# Nanobody substitutions against a thioredoxin-like protein

The starting design is a 116-residue nanobody (VHH) that sits across helices, a strand and adjoining loops of a thioredoxin-like protein from Alphaproteobacteria. All structures and effects here come from computational modelling of the interface, and none is confirmed by experiment.

Target sequence: MNRIITLLALTMAFALPAAGSRAAELVMFERPGCVWCARFDAEIAPIYAKTEESRVAPLRRVDLNGPLPADLAGIDPGVFTPTFVVVKDGREIGRIRGYPGDAFFFGLLDRILSSTGSEPARL

Starting nanobody: EVQLVESGGGLVQPGRSLTLSCAASGFSFELYSLGWYRQAPGKQRELVAAINDDLTYSADSVKGRFTISRDNAKNSIYLQMNSLRPEDTALYYCAAITFDSNRRYWGQGTQVTVSS

Residues are numbered sequentially along each chain, not by an antibody scheme. The binder's Ser33, Tyr37, Leu47, Ala50 and Ile97 gather around target Phe104. In CDR2, Asp53 forms a salt bridge with target Arg97, while Leu55, Thr56 and Tyr57 lie along the helix bearing target Gly107, Leu108, Arg111 and Ile112. CDR3 reaches target Trp36 and Phe80.

Each mutant is compared with the parent, the best design so far, and its substitutions are carried forward only if it becomes the new parent.

1. D100V+N102F is predicted to impair binding. In the parent's CDR3, Asp100 rests against target Phe80 and Asn102 against target Trp36. Hydrophobic replacements might seem to suit these aromatic partners, but the mutant cannot be placed reliably on the target, so its contacts offer no explanation.

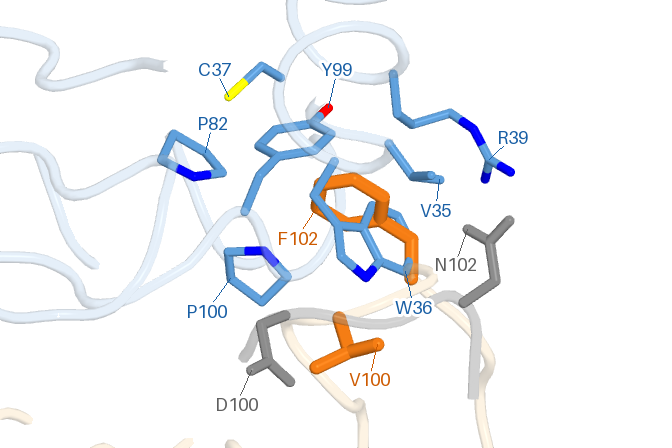
D100V+N102F overlaid on the parent's pose near target Trp36, Arg39 and Tyr99, with old side chains in gray, new ones in orange and target residues in blue. In every panel, a dashed line is a polar contact in that particular model; the text counts only contacts that most of the models share.

2. L31F is predicted to bind more tightly and becomes the parent. Leu31 in CDR1 only grazes target Phe80, whereas Phe31 packs against it. The larger, flat side chain probably closes a gap and gives this aromatic loop residue another ring to lean on.

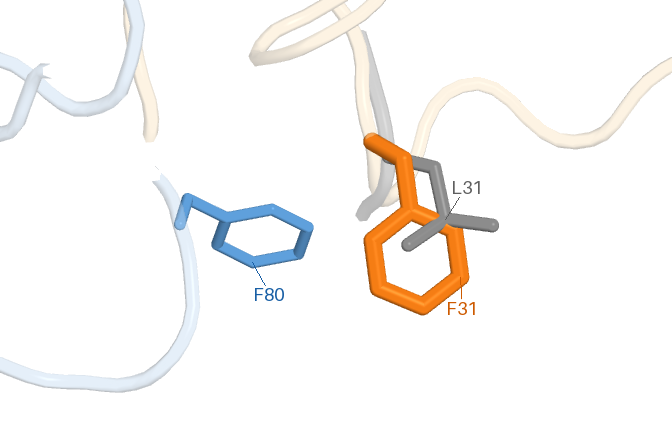
L31F beside target Phe80.

3. With E30R+F99M, predicted affinity falls. Glu30 in CDR1 lies just within reach of target Arg97, and Phe99 in CDR3 packs against both that arginine and target Phe80. The mutant's placement is uncertain. Bringing a positive charge toward the arginine and removing an aromatic ring are both plausible costs.

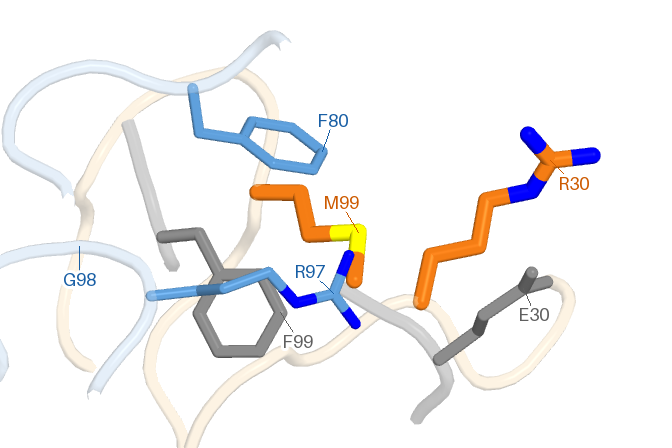
E30R+F99M overlaid on the parent's pose, with target Phe80, Arg97 and Gly98.

4. Y57L+R103L is predicted to diminish binding. Tyr57 in CDR2 covers target Gly107, while Arg103 in CDR3 merely brushes target Trp36. Glycine leaves a flat patch on a helix, which a ring may cover better than branched leucine, though no dependable model of this complex is available to check.

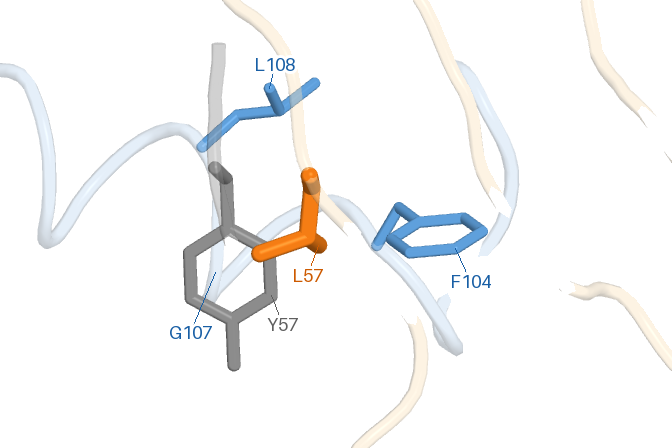
Y57L with target Phe104, Gly107 and Leu108.

5. Y57Q+D100M is predicted to be strongly deleterious. The ring over target Gly107 gives way to a flexible amide, and the short acid beside target Phe80 to a long, uncharged chain. No clear binding arrangement emerges, and either substitution could be responsible.

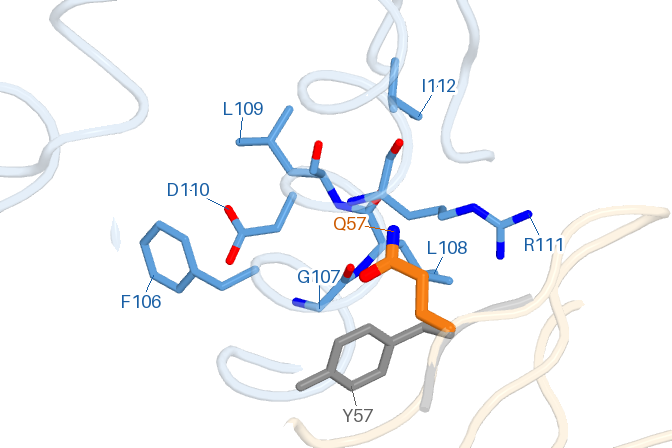
Y57Q overlaid on the parent's pose, along the target segment from Phe106 to Ile112.

6. Predicted affinity falls sharply with E30R+N52R. The parent's Asn52, in CDR2, fits against target Ile96 and Leu108 and hydrogen-bonds to the backbone of target Arg97. Arginine may be too bulky for that site, and both substitutions add positive charge near the target's own arginine. Where the mutant would sit is unresolved.

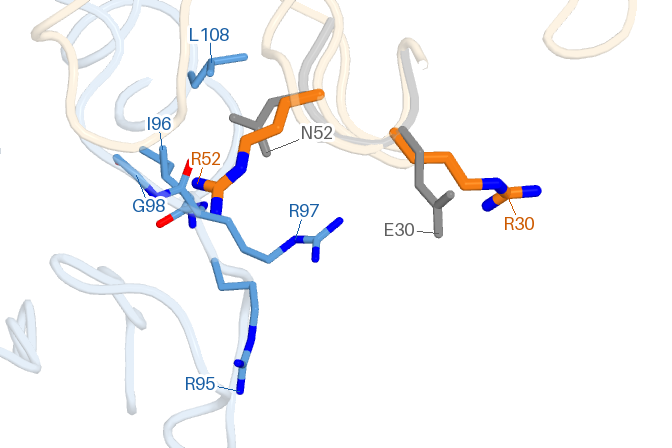
E30R+N52R overlaid on the parent's pose, with target Arg95, Ile96, Arg97 and Leu108.

7. Y57F+D100A is predicted to bind much more weakly. Binder position 57, over target Gly107, keeps its ring and loses only a hydroxyl, while position 100, beside target Phe80, loses its carboxylate. The parent's contacts do not explain so large an effect, and the mutant's cannot be assigned with confidence.

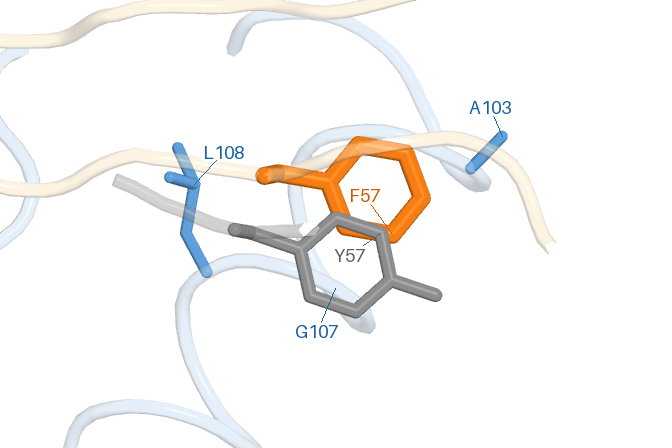
Y57F with target Ala103, Gly107 and Leu108.

8. L34Y+L55V is predicted to be deleterious. Leu34 in CDR1 hardly meets target Phe104, but Leu55 in CDR2 nestles among target Leu108, Arg111 and Ile112. Valine may be too short for that largely hydrophobic patch, or tyrosine may crowd the nanobody's own fold. The modelled complex is too uncertain to distinguish these possibilities.

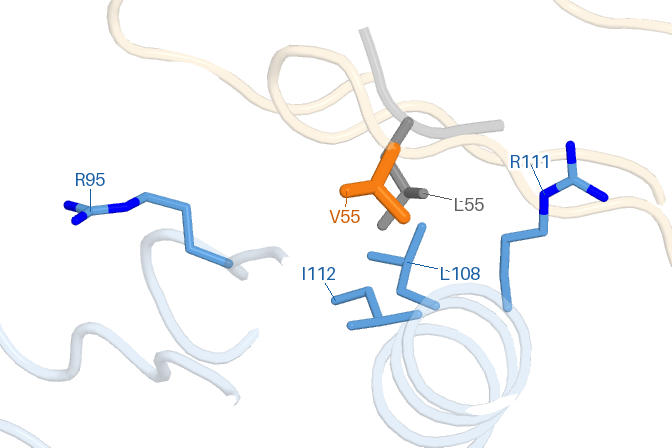
L55V with target Arg95, Leu108, Arg111 and Ile112.

9. I97L+D100S is predicted to impair binding severely. The binder's Ile97, in CDR3, lies against target Pro100 and Phe104. Leucine is similarly hydrophobic but branches differently, which could spoil a close fit, while serine removes the acid next to target Phe80. The mutant has no trustworthy placement, and neither change is isolated.

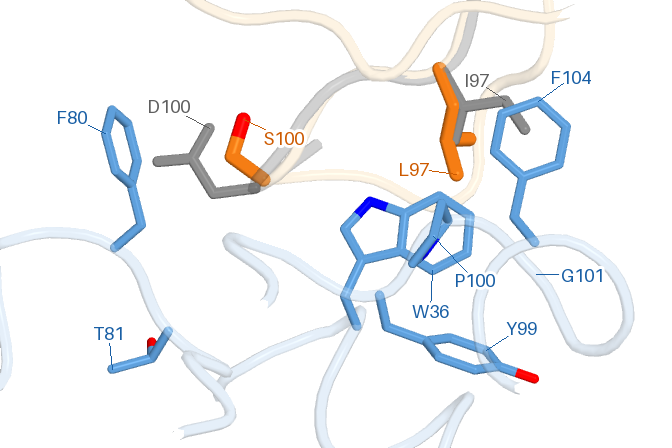
I97L+D100S overlaid on the parent's pose, with target Trp36, Phe80, Pro100 and Phe104.

10. S33T+Y57W is predicted to improve binding, and both substitutions join L31F in the parent. In CDR1, Thr33 keeps serine's contact with target Phe104 and, with an extra methyl group, also reaches target Pro100. Trp57 still covers target Gly107, now hydrogen-bonds to its backbone and extends to target Arg111. An indole offers both a broad face and a hydrogen-bond donor, which plausibly suits this helix, but the gain belongs to the pair.

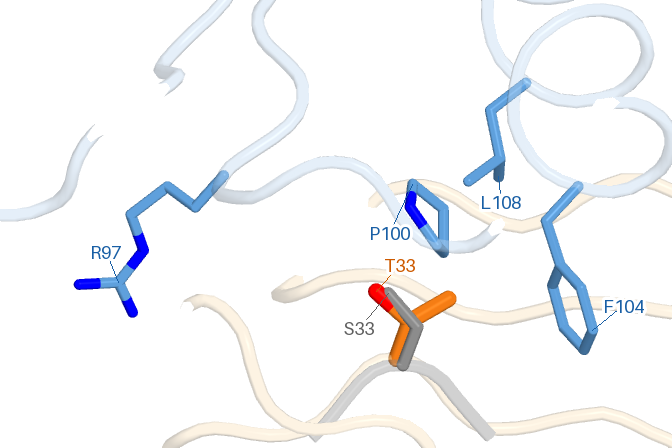
S33T with target Arg97, Pro100, Phe104 and Leu108.

11. N102Q is predicted to be neutral, so the parent keeps Asn102. Here this CDR3 residue only skims target Val35 and Trp36. Glutamine, one methylene longer, settles against the tryptophan, but the added contact apparently counts for little.

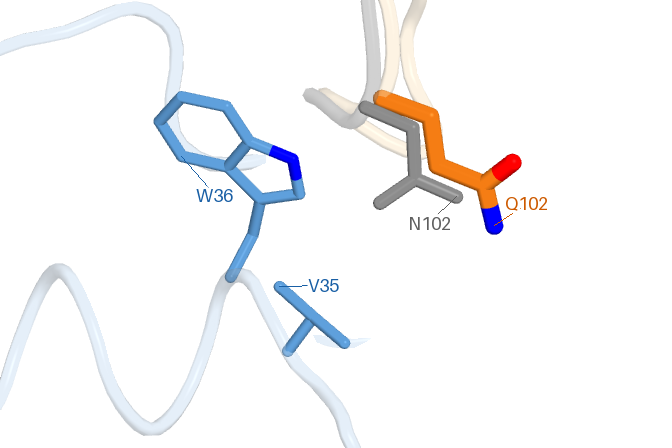
N102Q beside target Val35 and Trp36.

12. N52Q+S101T is predicted to bind more weakly. Gln52 preserves asparagine's contacts, including the hydrogen bond to the backbone of target Arg97, and adds packing against that residue. In CDR3, Ser101 lies against target Trp36, bonds to it through its own backbone and also hydrogen-bonds to the backbone of target Tyr99. Thr101 retains only a glancing contact with the tryptophan, suggesting that its branched side chain fits poorly.

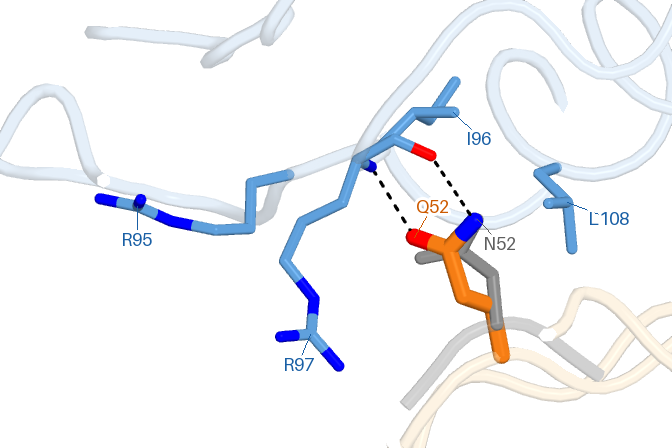
N52Q with target Arg95, Ile96, Arg97 and Leu108.

13. N52D+N102Y is predicted to diminish binding greatly. Aspartate has the shape of Asn52 but cannot donate a side-chain hydrogen bond, so it may lose the link to the backbone of target Arg97 while placing a charge against target Ile96 and Leu108. Tyr102 also adds bulk near target Trp36. Both explanations are tentative because the mutant finds no well-defined position.

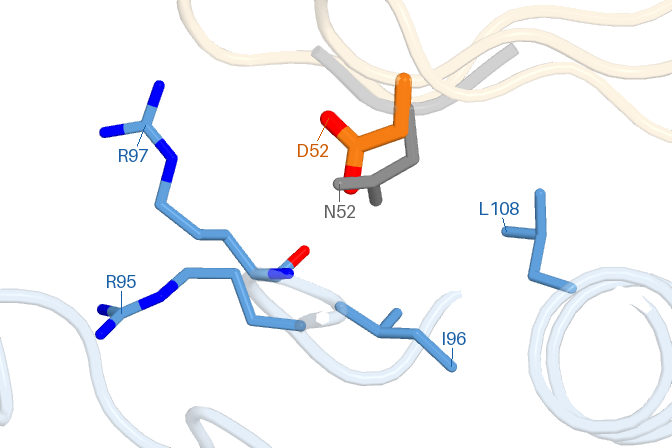
N52D overlaid on the parent's pose, with target Arg95, Ile96, Arg97 and Leu108.

14. With F99M alone, predicted affinity falls steeply. Met99 touches the same target residues as Phe99, namely Phe80 and Arg97, so the loss is not a matter of missing partners. A rigid aromatic face probably fits against a phenyl ring and an arginine better than a flexible thioether does. The same substitution may have contributed to the result for mutant 3.

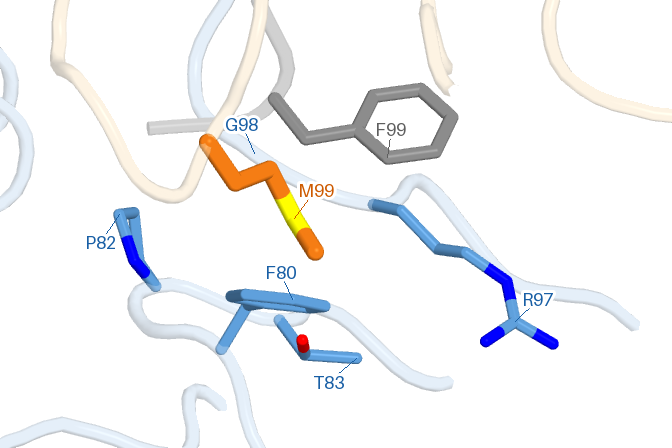
F99M with target Phe80, Pro82, Arg97 and Gly98.

15. N52Q+S101F is predicted to boost binding greatly, and this mutant becomes the parent. Phe101 keeps the backbone hydrogen bond to target Trp36, gives up serine's bond to target Tyr99 and packs among target Trp36, Gly98, Pro100 and Phe104. Gln52 still bonds to the backbone of target Arg97. The nanobody shifts: Trp57 gains contact with target Ala103 and Phe104 and a hydrogen bond to the alanine's backbone, while Phe31 leaves target Phe80 and Thr33 leaves target Pro100 and Phe104. Mutant 12 differs only at position 101, so phenylalanine accounts for the gap between the two, probably by filling a hydrophobic hollow. Whether Gln52 itself helps is unknown.

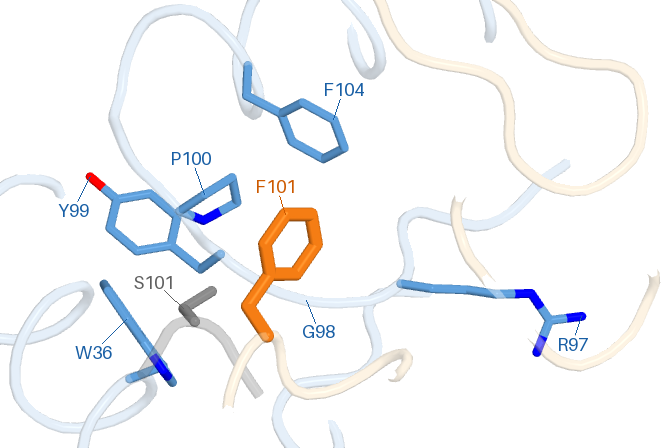
S101F with target Trp36, Gly98, Pro100 and Phe104.

16. L55V+N102Q is predicted to bind far more weakly. Val55 stays against target Leu108 but trades target Ile112 for Arg111. Asn102 hydrogen-bonds to target Trp36 in this parent, whereas Gln102 makes no consistent contact, so a formerly neutral substitution may now carry a cost. The binder's Phe99 also loses a backbone bond with target Gly98, and Phe101 loses target Phe104. New contacts from binder Thr33 and Ala50 to that phenylalanine apparently do not compensate.

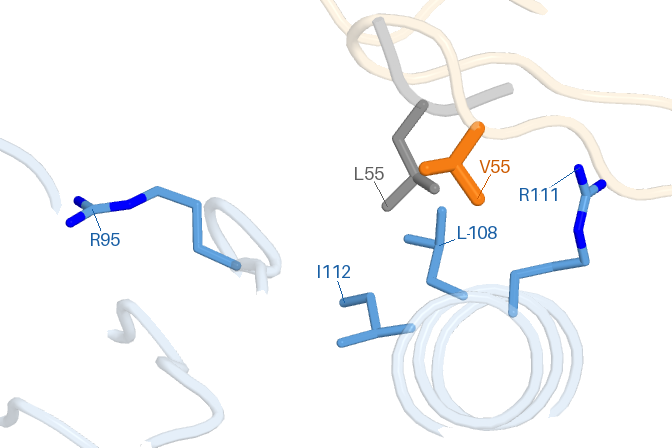
L55V among target Arg95, Leu108, Arg111 and Ile112.

17. F99M+N102Q is predicted to be highly deleterious. Met99 remains against target Phe80 and Arg97 but lacks the backbone bond with target Gly98, and Gln102 loses the hydrogen bond to target Trp36. The nanobody moves, costing Trp57 its bond to target Ala103 and its packing with target Phe104 and Leu108. The result agrees with that for F99M alone, although glutamine may add to the loss.

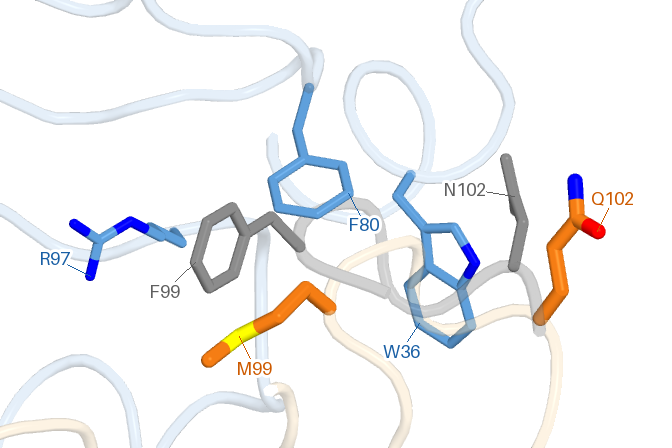
F99M+N102Q with target Trp36, Phe80 and Arg97.

18. For D100A+N102Q, predicted affinity falls by a wide margin. Asp100 leans on target Phe80 and bonds through its backbone to target Trp36, while Ala100 scarcely reaches either. Gln102 touches the tryptophan without asparagine's hydrogen bond. As the nanobody shifts, CDR1 gains contacts, but CDR2 loses hydrogen bonds to target Ala103 and Arg111. Aspartate may help hold CDR3 in shape, though its effect is not isolated.

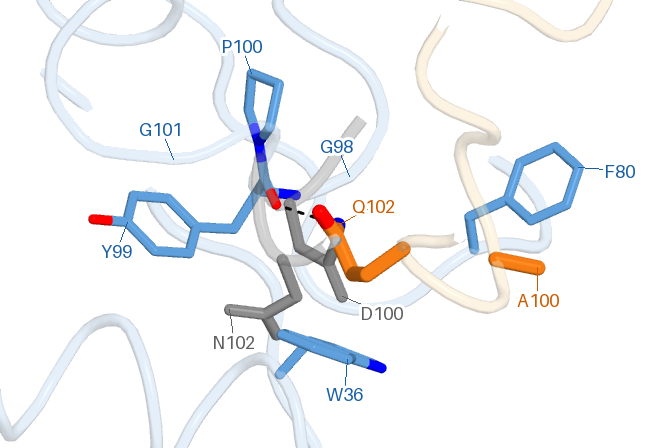
D100A+N102Q with the parent overlaid on the mutant's pose, near target Trp36, Phe80 and Tyr99.

19. L55D+D100R is predicted to impair binding drastically. Aspartate puts a charge where Leu55 meets the hydrophobic target residues Leu108 and Ile112. Arginine reverses the charge and adds length where Asp100 meets target Trp36 and Phe80. Either could disrupt the interface, and the modelling yields no credible arrangement for the mutant.

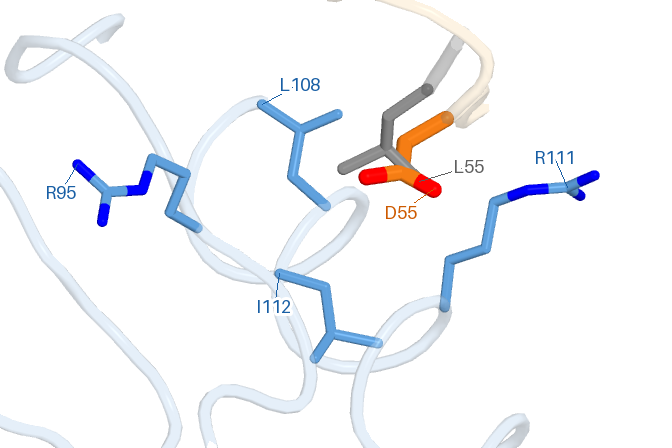
L55D with target Arg95, Leu108, Arg111 and Ile112.

The best design overall is mutant 15, which carries L31F+S33T+N52Q+Y57W+S101F. It is predicted to bind much more tightly than the starting nanobody, and its interface is modelled with confidence.

Final nanobody: EVQLVESGGGLVQPGRSLTLSCAASGFSFEFYTLGWYRQAPGKQRELVAAIQDDLTWSADSVKGRFTISRDNAKNSIYLQMNSLRPEDTALYYCAAITFDFNRRYWGQGTQVTVSS

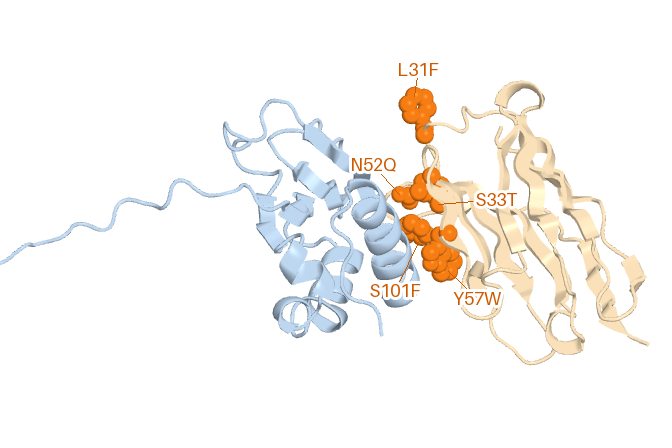
The final complex, with the target in pale blue, the binder in pale orange and side chains that differ from the start as orange spheres.

The predictions favor an interface carried by CDR2 and CDR3, with aromatic side chains at three binder positions. Phe99 lies against target Phe80 and Arg97, Phe101 sits among target Trp36, Pro100 and Phe104, and Trp57 covers the helix around target Gly107. The evidence is most direct for the two phenylalanines, since Trp57 arrives together with Thr33. Phe31 and Thr33 lose their packing in the final arrangement, so their continued value is uncertain.

Around these rings, the favored binder has a neutral amide at position 52 for the backbone of target Arg97, Asp53 for that arginine's charge, leucine at 55 for target Leu108 and Ile112, and Thr56 for hydrogen bonds to target Arg111. The short, polar Asp100 and Asn102 complete the contacts with target Trp36.

The predictions argue against methionine at binder position 99 and, less directly, threonine at 101. They also disfavor charged residues at 52, shorter or charged ones at 55, and every tested replacement of Asp100, although all of these occur in double mutants. Once Asn102 hydrogen-bonds to the target, they favor keeping it, as even glutamine then appears only in mutants with much weaker predicted binding.